Fitting a minibinder to the strands of a T9SS sorting domain

A surface made of beta strands offers a binder little depth to work with. At this site, nonpolar and aromatic side chains lay among charged residues and exposed backbone groups, so a partner had to cover the greasy parts without stripping water from polar atoms and leaving them unpaired. The target was a T9SS type A sorting domain-containing protein from Chitinophagaceae, possibly a single domain of it, and the binder was an 89-residue minibinder. Nothing here was measured in an experiment: the structures and the effects on binding are all computational predictions.

Target sequence: MINEVLVNPDPFTNAFTLEINCNQNLHAIVRLINAEDRIVKLFSWYLLKGANITSIEDISSTVGGKCRLDVINQDGTLLHTIDVTQSN

Starting design: MNNNVIDYDDPDYLFPLIRWFLQGIVDGNIVNKSSKKLLKEFVEFLIETVDDKEKIKEFLKDLIKELDKYGDKYDDYKEILKEAIKELD

Here is the predicted structure of the unmutated complex.
Amino acid sequence: MINEVLVNPDPFTNAFTLEINCNQNLHAIVRLINAEDRIVKLFSWYLLKGANITSIEDISSTVGGKCRLDVINQDGTLLHTIDVTQSN
Amino acid sequence: MNNNVIDYDDPDYLFPLIRWFLQGIVDGNIVNKSSKKLLKEFVEFLIETVDDKEKIKEFLKDLIKELDKYGDKYDDYKEILKEAIKELD
């Protein structure tokens, strides 16, 4: 379903560009989890087959460190996950 | 910039997001550990993000009422919502 998830820049400070490449249309949930295992961004995205690009902004910098970006199916299934680094 | 993503500036977007998520669970006849954990995380994020605690309570009660239509199938999900309501008191 998900071919690729790209974050730029990595490391990021308080924002990044998110690209998700998928091989079919799907309505996904995206979450960004900080180094303290807390969700800091959470949204749905109707992904179209091919490349889907958005910016994620206003990400808290108070924790910093290793974050996780998850792409989740509506049924709670984890479709893809990547580590991304926040500069503090 | 693609505009397929809900704007975060108004935290009230979380209400239709969580309702949509739960509707998908019901429509798919899904009962599993992953979806229960995700509901709990969504509700915790809602409570942390939205200031109007009475609006949150009414929303969670509405979700419980909806799940009541399915007997005991979603009892664990209802307990997650009930626990969240207690935390708001």

In the starting model, the binder's N-terminal loop lay over target K41, F43, W45 and T54. Its first helix crossed the target strands, reaching from L42 and F43 to H27, I29 and the loop at Q74 and D75. The second helix covered target I39, V40, L42 and I72, with binder E41 and E48 forming salt bridges to target R31 and R38. Each variant was made from the best design so far and compared with it.

The first variant carried N32E, in the binder loop leading into the second helix, and it came out far behind in the prediction. The asparagine had only grazed target D75. With glutamate there was no reliable model of the complex, so its contacts could not be read. A negative charge brought close to an aspartate is a plausible cause. The starting design was retained.

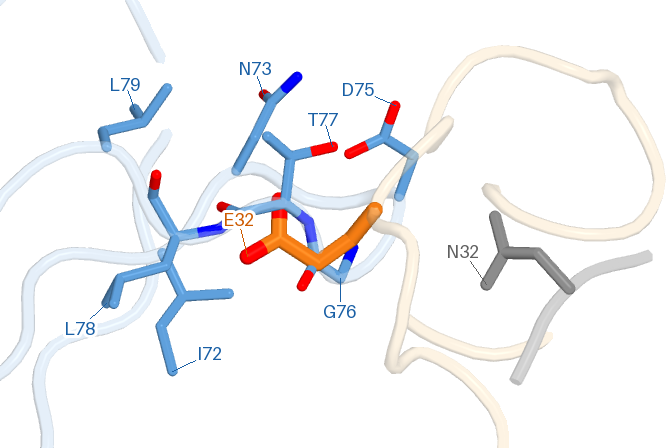
N32E is shown with the variant laid onto the earlier design's pose, the old side chain in gray, the new one in orange and target residues, including D75, G76 and T77, in blue. Dashes in these pictures mark polar contacts in a single prediction; the discussion ignores those that don't recur across predictions.

I6S, in the binder's N-terminal loop, came out ahead. The isoleucine had made only a glancing contact with target S44, whereas the serine paired backbone to backbone with S44 and also hydrogen-bonded to that backbone through its side chain. Nearby, binder Y8 gained a hydrogen bond to the backbone of target S55. A small polar residue probably let the loop settle against the strand and satisfy groups for which isoleucine had little to offer. This became the best design so far.

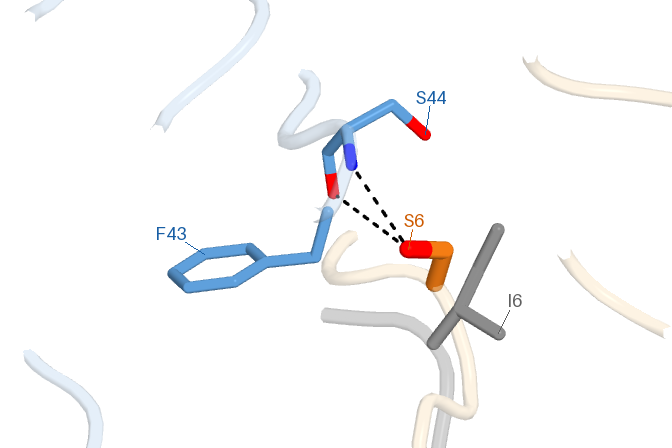
The I6S edit is shown beside target F43 and S44.

With S35K, in the second helix, the prediction put the variant far behind. The serine had just brushed target D75, and the lysine variant could not be placed on the target with confidence. A lysine near an aspartate might be expected to form a salt bridge, so charge does not explain the result; there may simply have been too little room for a long side chain. Serine stayed.

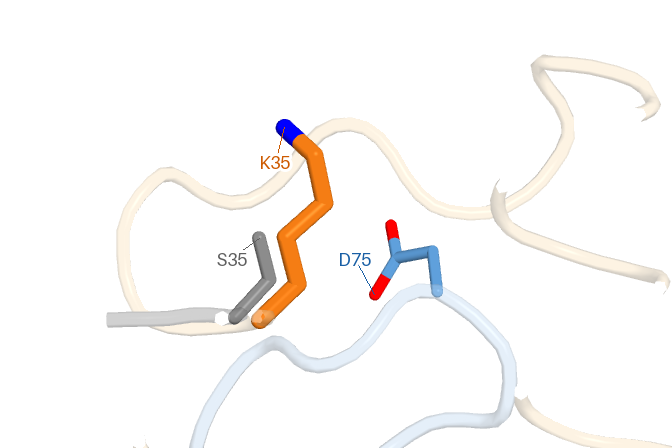
The S35K edit is shown with target D75.

F45L, farther along the same helix, came out behind. The phenylalanine had rested against target I39, V40 and L42, and with leucine the binding arrangement became uncertain. Leucine is still hydrophobic, but it is shorter and lacks a flat face, so it may have covered this patch less well. The edit was dropped.

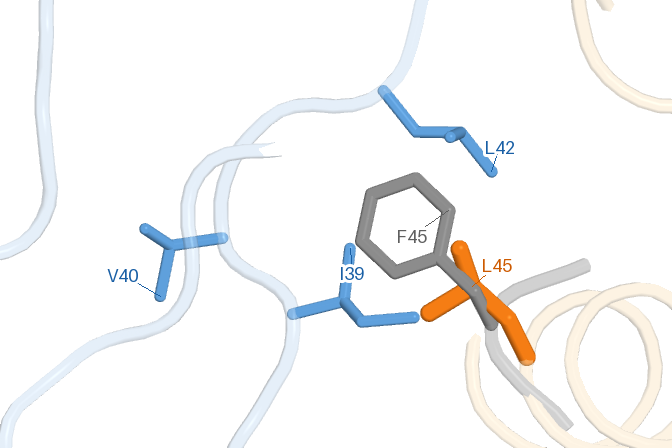
The F45L edit is shown against target I39, V40 and L42.

The variant with W20L, in the first helix, finished ahead in the prediction. Tryptophan had packed against target H27, I29 and Q74, with its backbone hydrogen-bonded to Q74. Leucine kept H27, Q74 and the hydrogen bond but gave up I29, while binder L17, a turn away, gained contacts with target I29 and L42. The smaller side chain seems to have allowed the helix to seat differently, with a neighbor taking over some of the packing. W20L joined I6S in the best design so far.

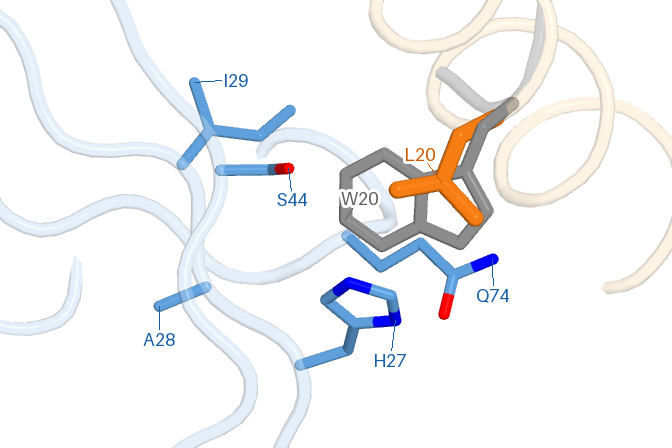
The W20L edit is shown among target H27, I29, S44 and Q74.

At the adjacent binder position, F21V came out far behind. The ring had lain on target I29 and G76, and the valine variant yielded no trustworthy pose. Valine has much less reach and is also less comfortable in a helix, and either could have mattered. Phenylalanine was kept.

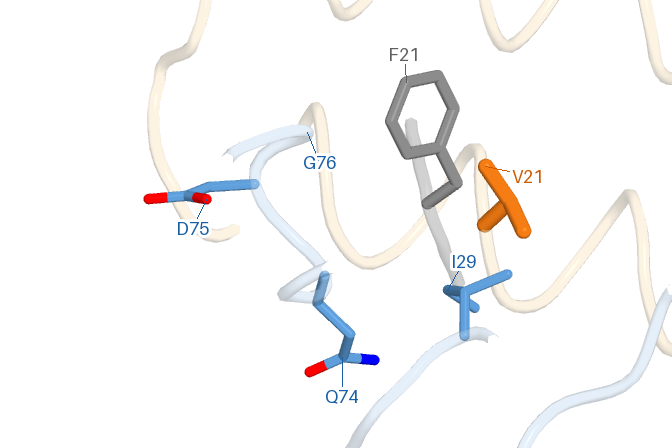
The F21V edit is shown near target I29, Q74, D75 and G76.

F45M, in the second helix, left the design far behind in the prediction. In the best design so far, this phenylalanine contacted target I39 and L42; with methionine, the complex was too uncertain to interpret. Since a branched and a flexible aliphatic side chain had both done worse here, the patch appeared to favor the breadth and rigidity of the ring. The edit was not carried forward.

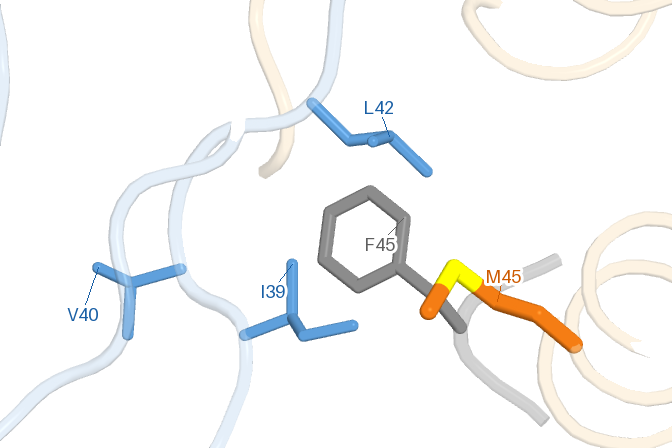
The F45M edit is shown with target I39, V40 and L42.

F21Y, in the first helix, came out far behind. It added only a hydroxyl to the ring that sat on target I29 and G76, yet no dependable pose remained. That hydroxyl may have been crowded, or buried without a partner. Taken with valine, the result suggested a closely fitted nonpolar space that phenylalanine filled well, and binder F21 stayed.

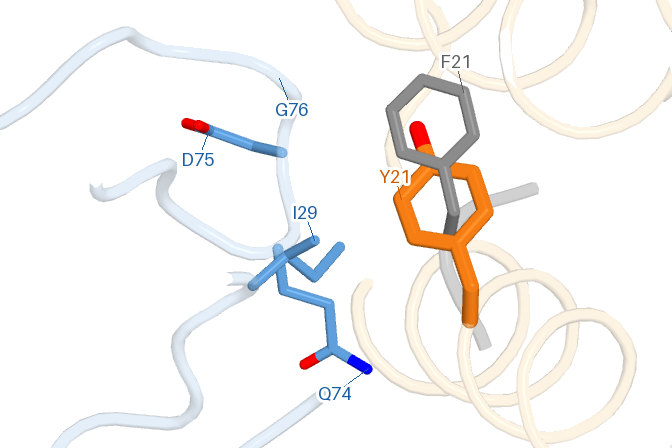
The F21Y edit is shown beside target I29, Q74, D75 and G76.

For L38I, in the second helix, the prediction placed the variant far behind. Leucine had packed against target I72 and G76, and its isomer gave no well-defined complex. The two have the same volume, but isoleucine branches next to the backbone, which could both strain the helix and pull bulk away from the target. Leucine was retained.

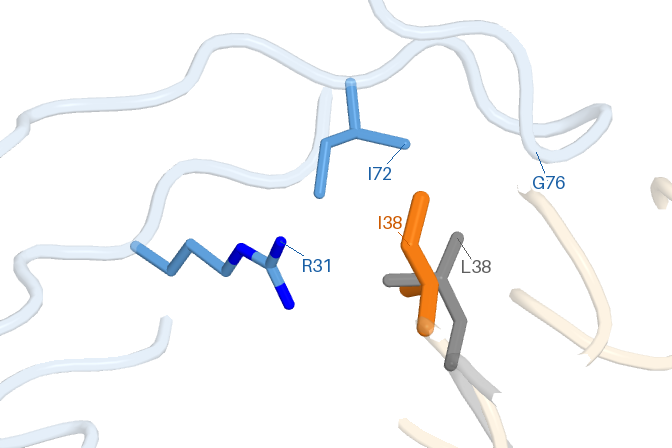
The L38I edit is shown with target R31, I72 and G76.

E41D, a turn along that helix, fell far behind in the prediction. The glutamate had formed a salt bridge with target R31, and with aspartate the binder's placement was unreliable. The charge was unchanged, so the likely difficulty was a side chain too short to reach the arginine, perhaps compounded by aspartate's weaker preference for helices. Glutamate stayed.

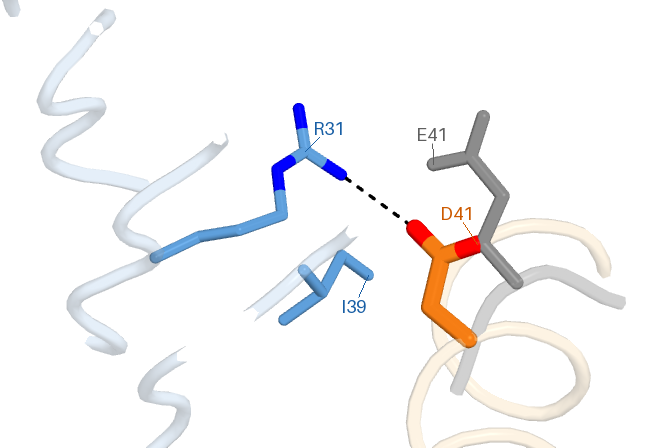
The E41D edit is shown near target R31 and I39.

In the N-terminal loop, Y8W came out far behind. Tyrosine had packed on target K41 and F43 and hydrogen-bonded to the backbone of target S55 and E57. Tryptophan kept only the F43 contact. Binder N4 also lost its packing and hydrogen bonds with target Y46, including their backbone pairing. The larger ring apparently disturbed the loop well beyond its own position, and the edit was discarded.

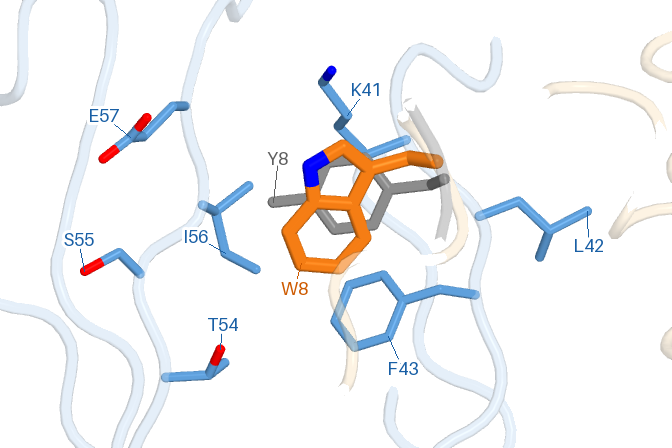
The Y8W edit is shown among target K41, F43, S55 and E57.

The variant carrying Y13W, in the first helix, came out behind. Tyrosine had packed against target L42 and F43 while hydrogen-bonding to the L42 backbone. Tryptophan lost that bond and met both residues only lightly. Tyrosine probably suited this spot because its ring could lie on nonpolar side chains while its hydroxyl reached the strand's backbone. It remained in place.

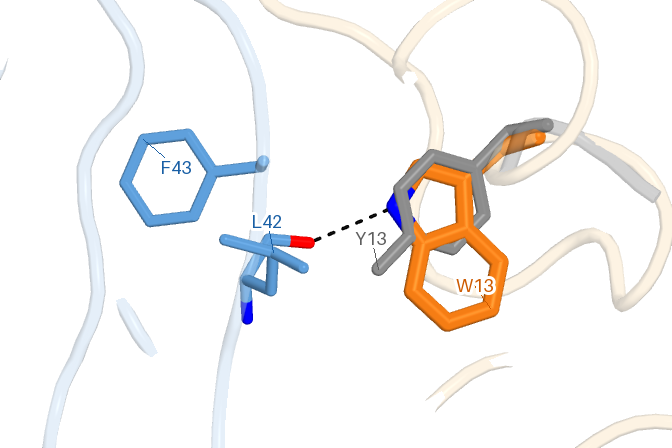
The Y13W edit is shown against target L42 and F43.

L38M, in the second helix, came out about level in the prediction. Methionine packed on target I72 and G76 just as leucine had. Elsewhere, binder F42 gained contact with target I39, while binder L20 lost its backbone hydrogen bond to target Q74, changes that may have offset each other. Like leucine and unlike isoleucine, methionine has no branch next to the backbone, which supported the idea that shape mattered here. With no clear gain, leucine was kept.

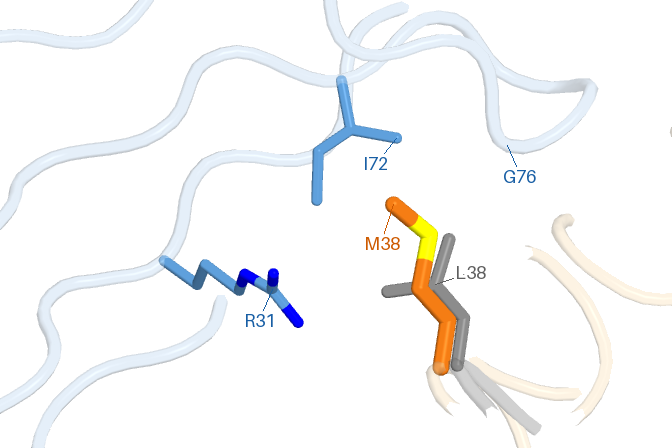
The L38M edit is shown beside target R31, I72 and G76.

S34R, early in the second helix, put the variant far ahead in the prediction. Serine had made no consistent contact with the target, and arginine only skimmed target G76. So light a touch does not account for so large a gain. The positive charge may have complemented the neighborhood of target D75, or arginine may have steadied the helix, but no salt bridge was seen. The edit was added to I6S and W20L in the best design so far.

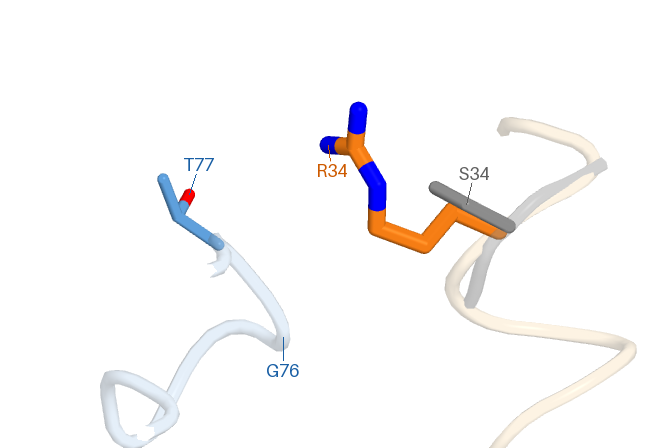
The S34R edit is shown near target G76 and T77.

Y8I, in the N-terminal loop, came out neither ahead nor behind to any clear degree. In the design now containing R34, the tyrosine packed only on target F43, its earlier hydrogen bonds no longer evident. Isoleucine made faint contacts with target K41 and F43. The aromatic ring therefore seemed dispensable in this setting, although isoleucine offered no advantage and was not adopted.

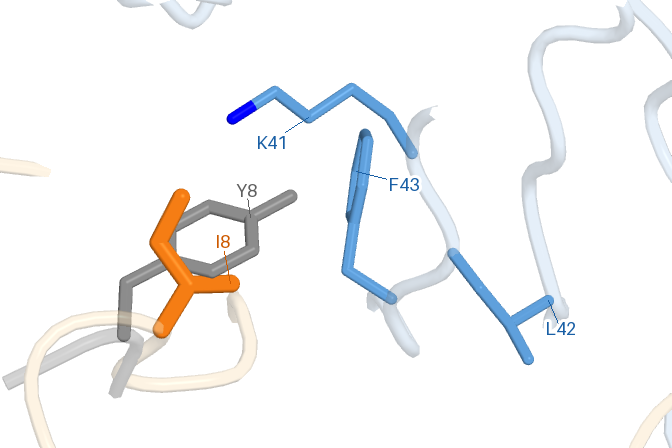
The Y8I edit is shown with target K41, L42 and F43.

At the same position, Y8M came out ahead in the prediction. Methionine packed on target F43, as tyrosine had, so the contacts alone do not explain the improvement. A slender, flexible side chain may have fitted against F43 more easily than bulky tryptophan, rigid tyrosine or short, branched isoleucine, though tryptophan had been tried in an earlier design. The edit was kept.

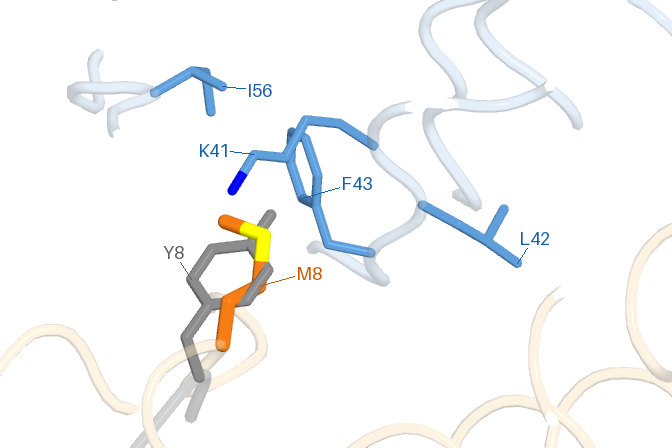
The Y8M edit is shown among target K41, L42, F43 and I56.

The best design overall combined I6S, Y8M, W20L and S34R. It came out far ahead of the starting design in the prediction, and its interface was modelled with confidence. In that model, binder R34 hydrogen-bonded to the backbone of target G76, and binder N4 and S6 paired with the backbone of target Y46 and S44, respectively.

Final design: MNNNVSDMDDPDYLFPLIRLFLQGIVDGNIVNKRSKKLLKEFVEFLIETVDDKEKIKEFLKDLIKELDKYGDKYDDYKEILKEAIKELD

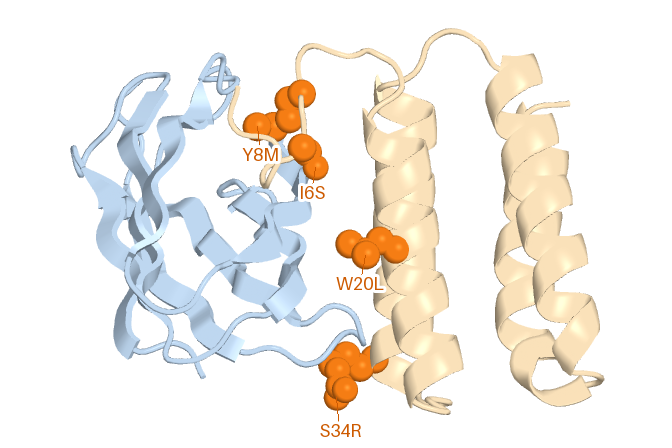
The whole final complex is shown with the target in pale blue, the binder in pale orange and the side chains that differ from the start as orange spheres.

For this target, the predictions favored a binder that paired its loop with the backbone at target S44 and Y46 and laid closely fitted nonpolar side chains across target I29, I39, L42, F43 and I72. On the binder, that meant a small polar serine at 6, a flexible methionine at 8, and a tyrosine at 13 able to bond to the target L42 backbone. Leucine was preferred to tryptophan at 20, with binder L17 and F42 sharing the packing on target I29 and L42. Positions 21 and 45 favored phenylalanine, and 38 accepted leucine or methionine. Among the charged residues, the predictions favored a glutamate at 41 long enough to reach target R31, and an arginine at 34 beside target G76. They disfavored tryptophan at 8 or 13, aliphatic replacements for the rings at 21 and 45, an added hydroxyl at 21, isoleucine at 38, a shortened acid at 41, and either glutamate at 32 or lysine at 35 next to target D75.